The target was the sulfurtransferase complex subunit TusD, from unclassified Gammaproteobacteria: MKISVVVQGSPYSQCCASALAYTEAALESGHEISRVFFHQDGVLVANHFSSPPQDEPDIGKMWSELAEKHELELVVCITSASRRGILDEAESNRNDSKSYNLAANFIVGGLGLLMDAVLESDRAITFGG

The starting binder was a nanobody: QVQLVESGGGLVQAGGSLRLSCAASGRLDDDDLQGWFRQAPGKEREFVAVVEDSDDFTDYAHSVKGRFTISRDNAKNTVYLQMNSLKPEDTAVYYCAVALIEGGIDLIAYWGQGTQVTVSS

Co-folded model of the target and the binder:
């Protein structure tokens, strides 16, 4: 089964962690993940400067590691990201910023990538909303 | 359920303009995506443009950037595609589509019937 995952809830909510658990279980069951798309507050997971409390898991790092292990495409919505201060190097340059904070194994993309994924997948599932 | 009705297609000379309309029946929520796709004869369907209700953000295929503009009229529950500087390679059936959340979790796509756009050289 080919599955797209949309994450709208922040890394401070259960829905981001639930999406991570779902994605890992789907991959272990032999399903294909088309892409994971982070939208609205979900983009905050890709802030490389985030420093969670010692008693909380680092959800962003867990997503990055899962993506590296399975070669997942982790897409951060360009508009949601820009509004929340999440920039890759290209967006940093366009905004005259001297630094960028997109975490490893995430890419910035437009809503066209989400729409394509929904149309190409057998199922598209949203966490948070 | 959502029904989509496209209009505004037709025959136009290269360099001309057309405006496509997509009227939606039913309620669309903040996170819904509304967009346009096209399919030329013998080719796969391809993405053209999308708009998001919650952020009012747009995205375009590279081949149409700067020539096409997607917009929305919430009072009429209608999405428009303004197509300028049309080229023969824009000839296709244009489909309106929405992706909306059903049951609070699943994203489900609905499609219109399509409207023909033909650009003559």
């Amino acid at each position: 089964m080919k599955i797209s995952v949309v994450v709208q809830g922040s890394p401070y909510s259960q829905c981001c962690a639930s999406a991570l658990a779902y994605t890992e279980a789907a991959l272990e069951s032999g399903h294909e993940i088309s892409r994971v798309f982070f939208h609205q507050d979900g983009v905050l997971v890709a802030n490389h400067f985030s420093s969670p409390p010692q008693d909380e898991p680092d959800i962003g790092k867990m997503w990055s590691e899962l993506a590296e292990k399975h070669e997942l495409e982790l897409v951060v919505c360009i508009t949601s990201a820009s509004r929340r201060g999440i920039l890759d190097e290209a967006e940093s340059n366009r905004n005259d910023s001297k630094s960028y904070n997109l975490a490893a194994n995430f890419i910035v993309g437009g809503l066209g990538l989400l729409m394509d994924a929904v149309l190409e997948s057998d199922r598209a599932i949203t966490f948070g909303g | 359920q959502v029904q989509l009705v496209e209009s505004g297609g037709g025959l136009v000379q290269a360099g001309g303009s057309l405006r496509l309309s997509c009227a939606a029946s039913g309620r669309l929520d903040d996170d819904d995506l509304q967009g346009w796709f096209r399919q030329a004869p013998g080719k796969e369907r391809e993405f053209v443009a999308v708009v998001e209700d919650s952020d009012d953000f747009t995205d375009y295929a590279h081949s149409v950037k700067g020539r096409f503009t997607i917009s929305r009229d919430n009072a009429k529950n209608t999405v428009y595609l303004q197509m300028n500087s049309l080229k023969p390679e824009d000839t296709a059936v244009y489909y309106c589509a929405v992706a909306l959340i059903e049951g609070g979790i699943d994203l489900i796509a609905y499609w219109g019937q399509g409207t023909q756009v033909t650009v003559s050289s």

The site combined a largely nonpolar helix (L111 to L119), a strand (R123 to T126) and a polar flank around H39 and R83. The nanobody's L33, F37, F47, V50 and W111 covered the helix, its CDR3 followed the strand, and its CDR2 reached the flank. Numbering is sequential along each chain and follows no antibody scheme. All structures and binding effects were computed, and none was measured.

## Candidate 1

Following mutation of I to N at position 105 and L to I at position 107, the target was predicted to be bound better than by the starting design. Both positions kept their backbone hydrogen bonds to the target strand and added packing against its T126. That closer fit may explain the gain, though neither mutation was tested alone. This candidate became the template, the design on which further mutations were made.

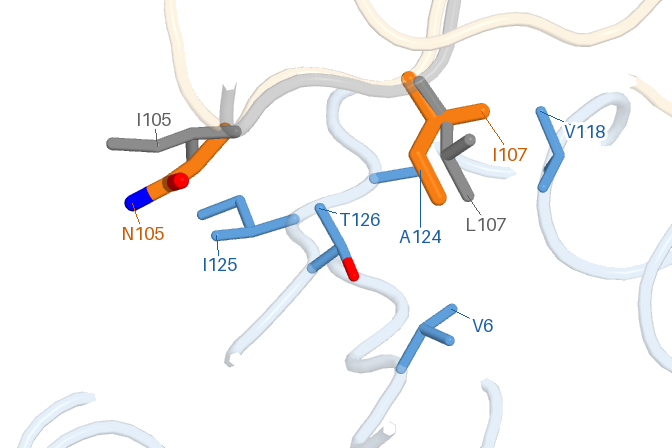
Mutations I to N at 105 and L to I at 107, with old side chains gray, new ones orange and target residues, including A124 and T126, blue. Only one of the repeated predictions is pictured each time, with dashes for its possible hydrogen bonds; the text goes by what most predictions agree on, which may be fewer bonds.

## Candidate 2

With V to D at position 50, the modelled interaction was strongly disfavoured, and the template was kept. Valine had rested against the target's L111 and M115. Aspartate left M115 and hydrogen-bonded to the backbone of L111 and G112, while the pose shifted and the binder's D59 lost its own bond to G112. A charge here probably suited the nonpolar surface poorly and competed with D59.

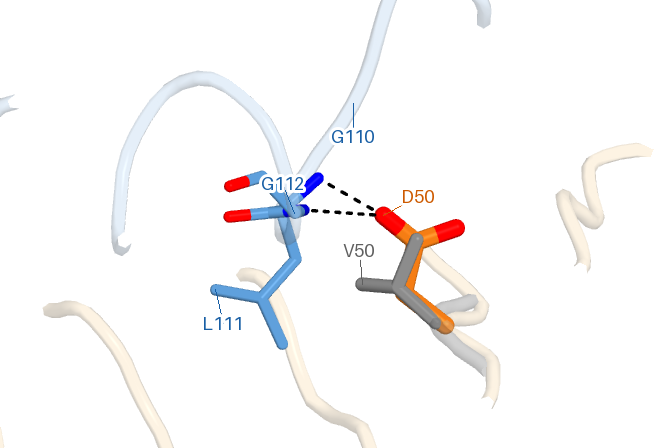
V to D at 50 beside target G110, L111 and G112, with the old binder overlaid on the new pose.

## Candidate 3

Once D was changed to Q at position 106, the binder was expected to grip about as tightly as the template, which was retained. A salt bridge to the target's R123 gave way to packing on I125, suggesting that the charge pair was replaceable.

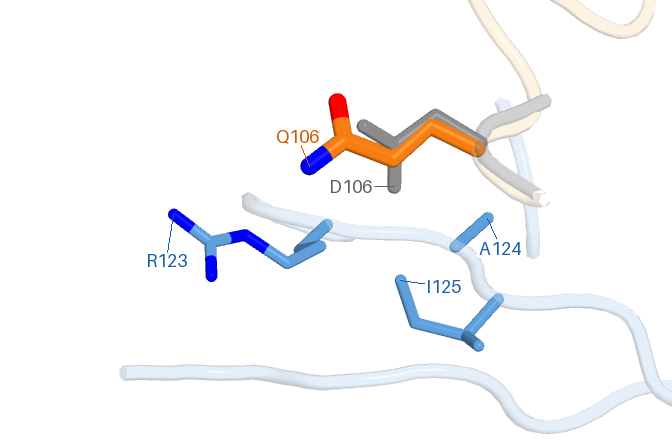
D to Q at 106 beside target R123, A124 and I125.

## Candidate 4

The mutations were D to R at position 55, F to G at 57, I to V at 101 and G to K at 104. Against the template, this candidate won on predicted affinity and replaced it. Position 55 gave up a salt bridge with the target's R83 but bonded to it through the backbone and touched Q40, while bringing a like charge near R84. Glycine lost nearly all the phenylalanine's packing, valine stayed on target T126, and lysine found no steady partner. These contacts did not readily explain the gain.

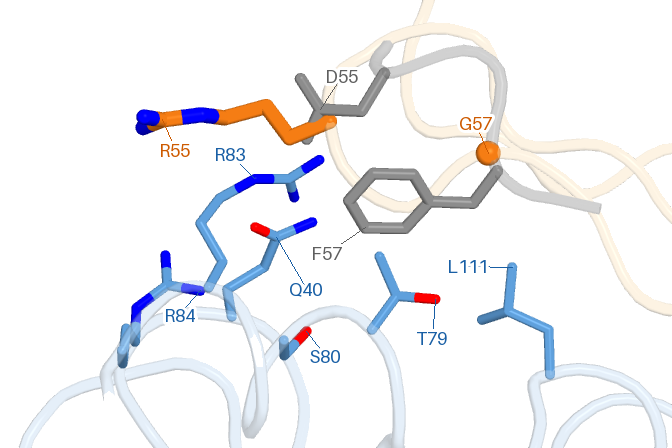
D to R at 55 and F to G at 57 near target Q40, R83, R84 and L111.

## Candidate 5

In comparison to the template, a binder carrying S to T at position 54, D to E at 56, A to P at 99 and N to S at 105 showed a loss of predicted affinity and was set aside. Glutamate formed a salt bridge with the target's R83, but the pose moved, proline lacked alanine's contact with V118, and serine lost the backbone bond to T126. A disturbed CDR3 may have outweighed the new contacts.

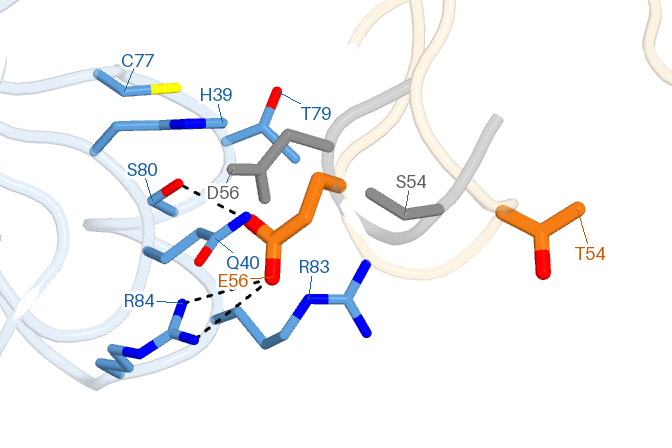
D to E at 56 and S to T at 54 near target T79 and R83.

## Candidate 6

With L to D at position 33, V to A at 50, D to N at 56 and D to K at 106, computed binding trailed far behind that of the template, which stood. Aspartate lost leucine's contacts with the target's L111 and L114, alanine no longer reached M115, and lysine ended the salt bridge to R123. Thinner nonpolar cover over the helix was a plausible cause, though no mutation was isolated.

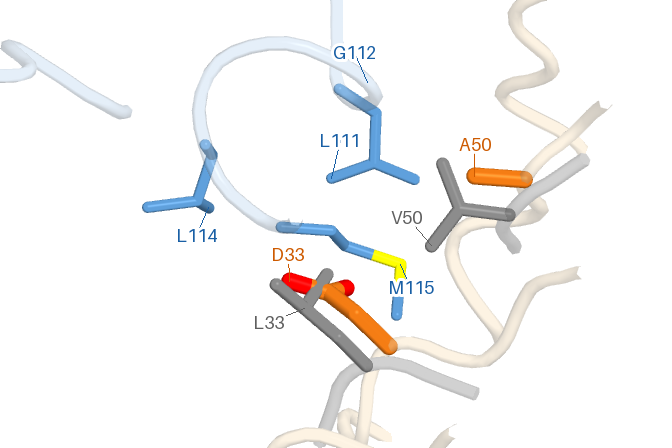
L to D at 33 and V to A at 50 against target L111, L114 and M115.

## Candidate 7

Following V to T at position 50 and N to H at 105, the target was predicted to be bound worse, so neither was kept. Histidine preserved the backbone bond to the target's T126 but not the packing on I125 and T126. Threonine, valine's size but more polar, lost contact with target M115, as did the binder's A99. Either loss of packing could have mattered.

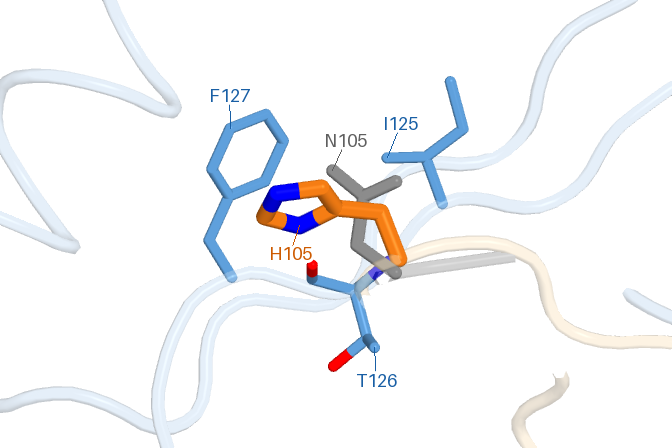
N to H at 105 beside target I125, T126 and F127.

## Candidate 8

Under the combination of E to S at position 52, R to L at 55, D to E at 56 and D to Y at 59, the modelled interaction was heavily disfavoured, leaving the template in place. Serine dropped the hydrogen bonds to the target's H39 and Q40, and tyrosine those to the backbone of L111 and G112. Aspartate suits the exposed amides at the start of a helix, and new packing and a salt bridge to target R83 apparently could not make up for such losses.

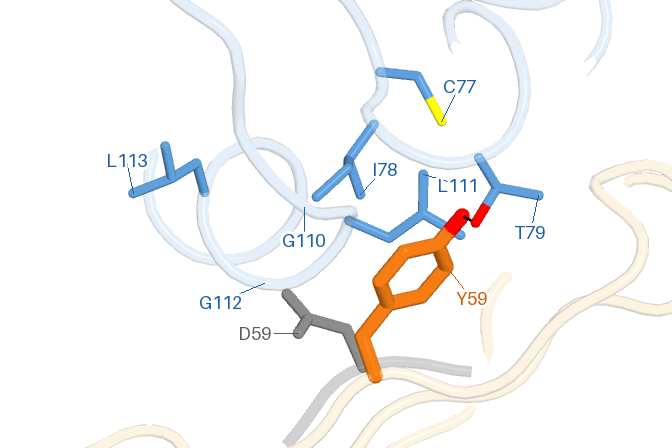
D to Y at 59 among target I78, T79, G110, L111 and G112.

## Candidate 9

Once D was changed to L at position 106, the binder was predicted to grip more tightly, and it became the template. Aspartate had paired with the target's R123, whereas leucine settled against L114 and V118 and made a backbone bond to A124. The loop rearranged around it: the binder's K104 took over the backbone pairing with target T126 from N105, and its I107 left target V6. Burying a nonpolar side chain between helix and strand was probably worth more than the salt bridge.

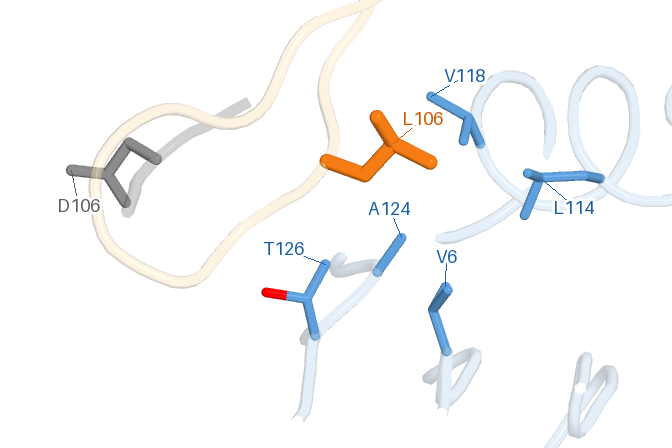
D to L at 106 near target L114, V118 and A124, with the old binder overlaid on the new pose.

## Candidate 10

Against the template, the candidate with E to Y at position 52, D to Y at 56, N to S at 105 and L to P at 106 lost heavily on predicted affinity and was dropped. The replaced residues had engaged the target's flank, helix and strand, and proline cannot donate a backbone hydrogen bond. No reliable pose emerged, however, so the cause remained uncertain.

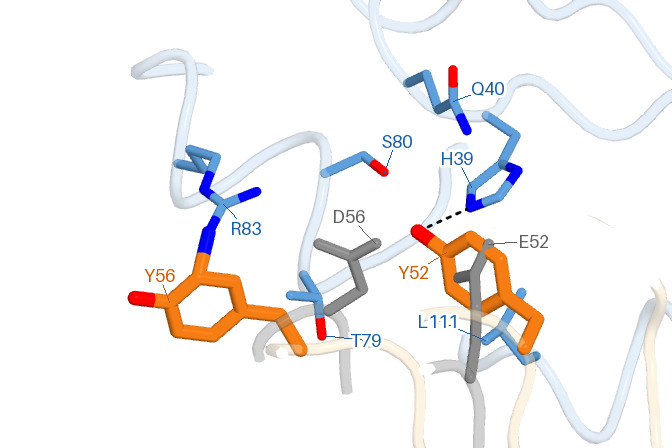
E to Y at 52 and D to Y at 56 near target H39, Q40 and R83.

## Candidate 11

Compared with the template, the binder carrying L to Q at position 100 and L to N at 106 showed lower computed affinity and was not adopted. Position 100 had no lasting contact before or after. Asparagine abandoned the target's L114 and V118 and only grazed A124, and in the altered pose the binder's K104 came away from target T126. Position 106 was therefore the likelier cause.

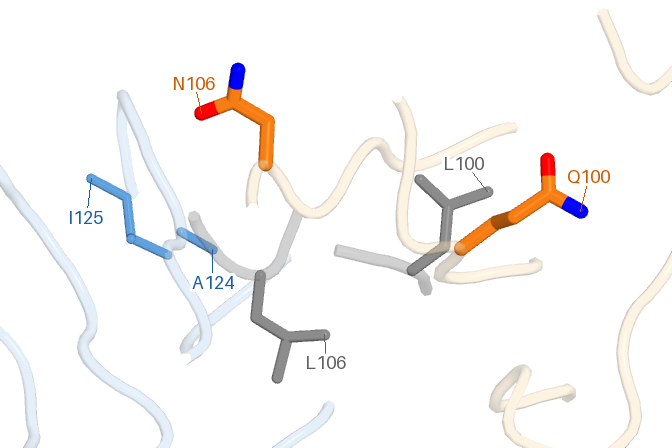
L to N at 106 and L to Q at 100, with target A124 and I125 and the old binder overlaid on the new pose.

## Candidate 12

With D to K at position 56 and I to Y at 108, predicted binding fell far short of the template's, and both were discarded. Aspartate had formed a salt bridge with the target's R83, and isoleucine had lain against V118 and L119. Neither replacement held a steady contact, and the pose shifted. Charge repulsion and an ill-fitting ring could both have contributed.

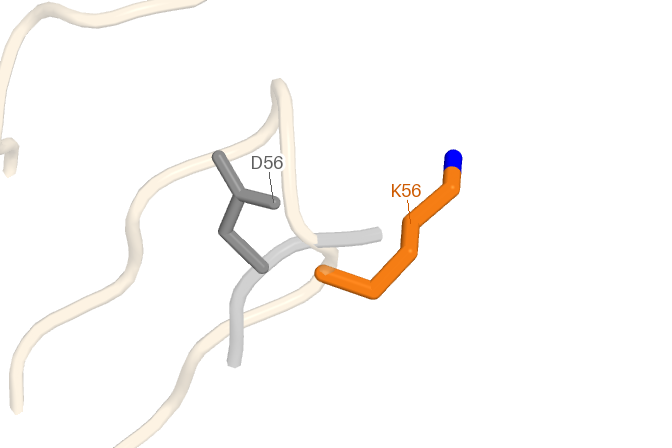
D to K at 56, with the old binder overlaid on the new pose and no target residue near enough to draw.

## Candidate 13

Following R to H at position 55, D to W at 59, N to L at 105 and L to E at 106, the target was expected to be bound far worse, and the template stayed. The mutations removed both the aspartate at the start of the target helix and the leucine against its side. The complex could not be placed with confidence, so no new contacts could be assigned.

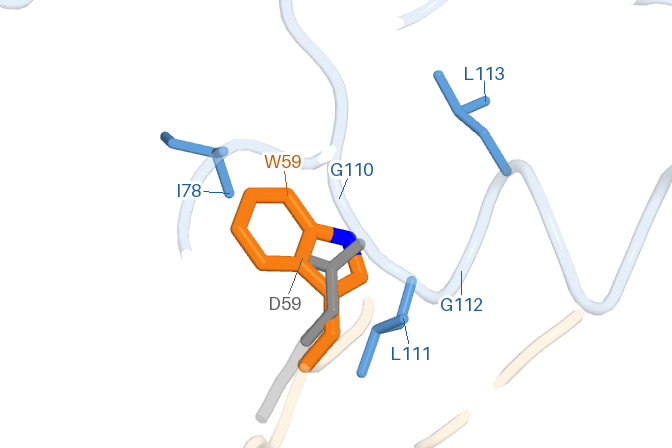
D to W at 59 near target G110, L111 and G112.

## Candidate 14

With L to F at position 33, D to N at 59, N to I at 105 and I to E at 107, the computed interaction was disfavoured, and none was carried forward. Phenylalanine added contacts with the target's H39 and L114, but asparagine lost the bond to the L111 backbone and isoleucine the bond to R123. Glutamate brought a charge near target V118. The wider packing apparently did not offset these changes.

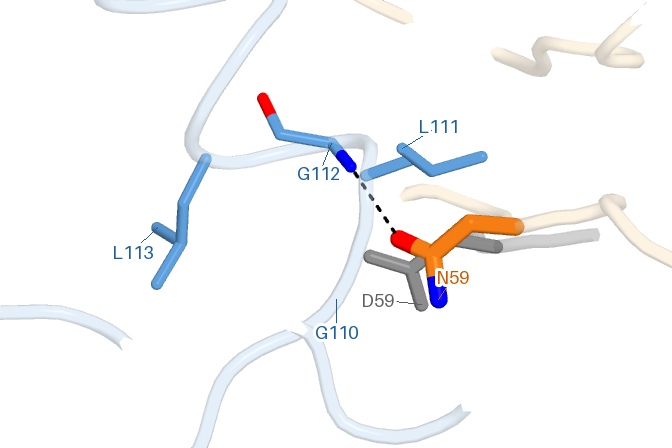
D to N at 59 beside target G110, L111 and G112.

## Candidate 15

Once D to A at position 56, K to V at 104, L to V at 106 and I to V at 108 were introduced, the modelled grip was looser, and the template was kept. The salt bridge to the target's R83 vanished, and as the pose moved, the pairing with T126 returned to binder N105. The valines at 106 and 108 no longer packed against the helix, perhaps because they were too short.

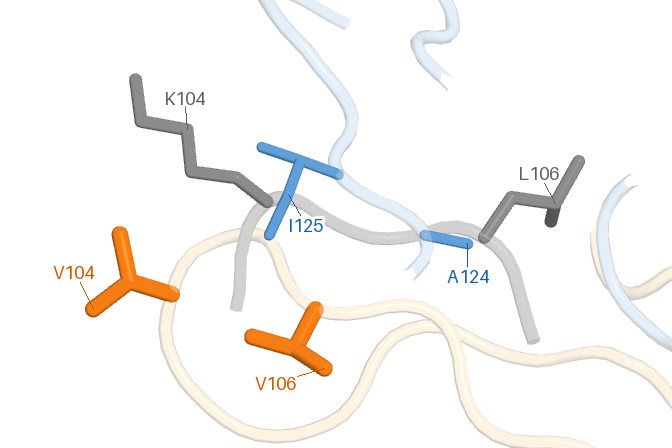
L to V at 106 and K to V at 104, with target A124 and I125 and the old binder overlaid on the new pose.

## Candidate 16

Against the template, L to W at position 106 roughly tied on predicted affinity and did not replace it. Tryptophan kept leucine's contacts, reached the target's V6 and T126, and hydrogen-bonded to Q8, while the binder's D56 lost its salt bridge. The site appeared to have room for a large ring, without net benefit.

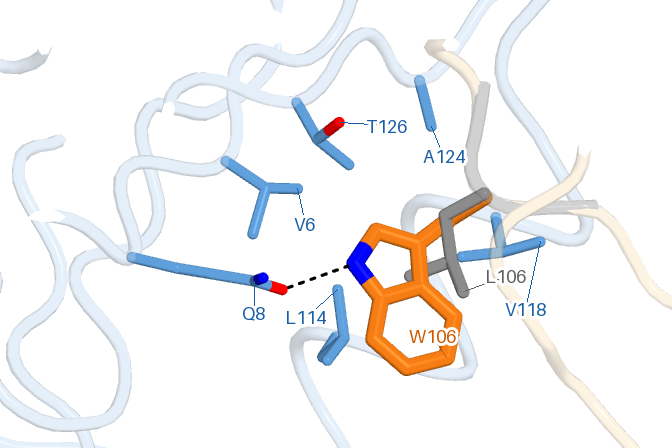
L to W at 106 among target V6, Q8, L114, V118 and T126.

## Candidate 17

In comparison to the template, the binder carrying L to E at position 106 showed a predicted loss of affinity, so leucine stayed. Glutamate left the target's L114 and V118 for a salt bridge with R123 and contact with I125, and the pose shifted. This single mutation supported the inference that nonpolar packing served better here than charge pairing.

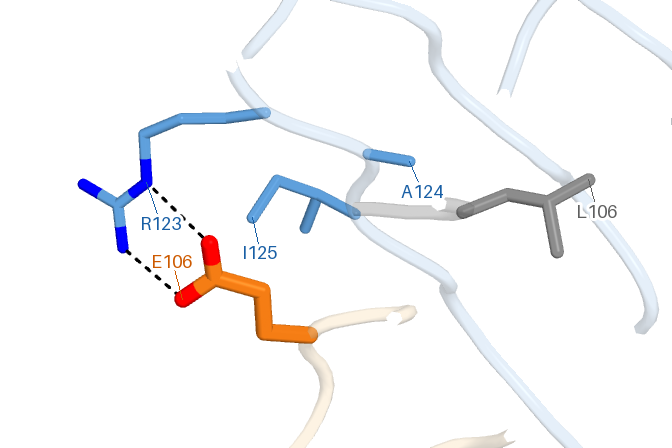
L to E at 106 beside target R123, A124 and I125, with the old binder overlaid on the new pose.

## Candidate 18

With K to R at position 104, modelled binding resembled that of the template, which was retained. Both residues held the target's T126 through their backbone, which probably explained why the exchange mattered little.

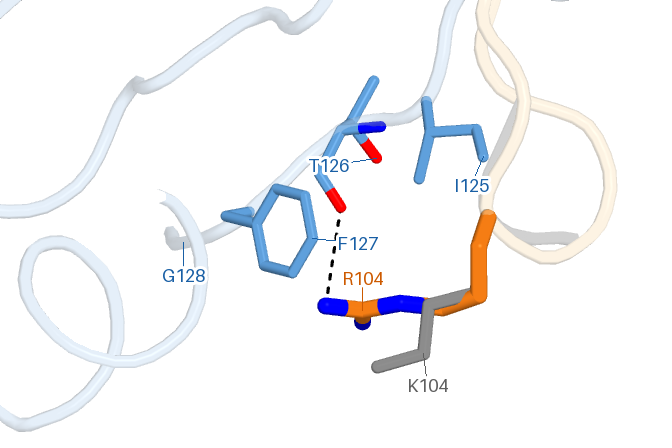
K to R at 104 beside target I125, T126 and F127.

## The design and its lessons

The best design was candidate 9, predicted to bind far better than the starting nanobody: QVQLVESGGGLVQAGGSLRLSCAASGRLDDDDLQGWFRQAPGKEREFVAVVEDSRDGTDYAHSVKGRFTISRDNAKNTVYLQMNSLKPEDTAVYYCAVALVEGKNLIIAYWGQGTQVTVSS

It carried D to R at position 55, F to G at 57, I to V at 101, G to K at 104, I to N at 105, D to L at 106 and L to I at 107, and its interface was modelled with confidence.

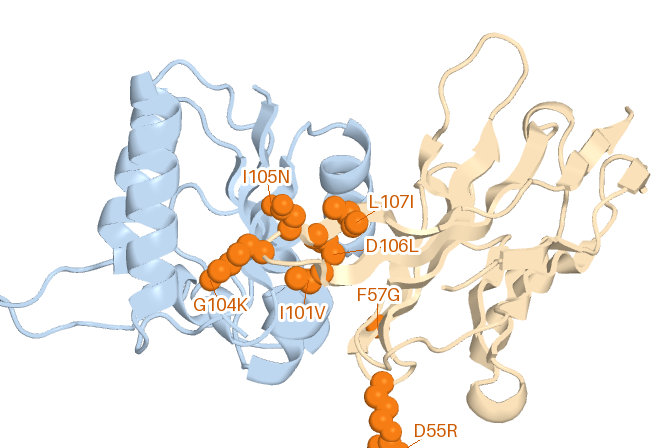
The final complex, with the target pale blue, the binder pale orange and side chains that differ from the start as orange spheres.

The predictions favoured a binder that covered the target's L111, L114, M115, V118 and L119 with nonpolar side chains, here L33, F37, F47, V50, A99, L106, I108 and W111. The clearest evidence concerned binder position 106, where leucine or tryptophan reached the helix and leucine outperformed both acidic residues, and position 50, where valine was strongly preferred to aspartate.

Around this core, the favoured design paired its backbone at 104 and 106 with the target's T126 and A124, with lysine or arginine serving equally at 104. It also offered acidic side chains to polar partners: binder D59 to the start of the helix, E52 to the target's H39 and Q40, and D56 to the target's R83, although these positions were changed only in combination with others. The predictions argued against putting charge on the nonpolar face and, less certainly, against shortening its side chains, placing bulky rings at 59 or 108, or reversing the charge at 56. A new salt bridge or hydrogen bond was not in itself a sign of better predicted binding.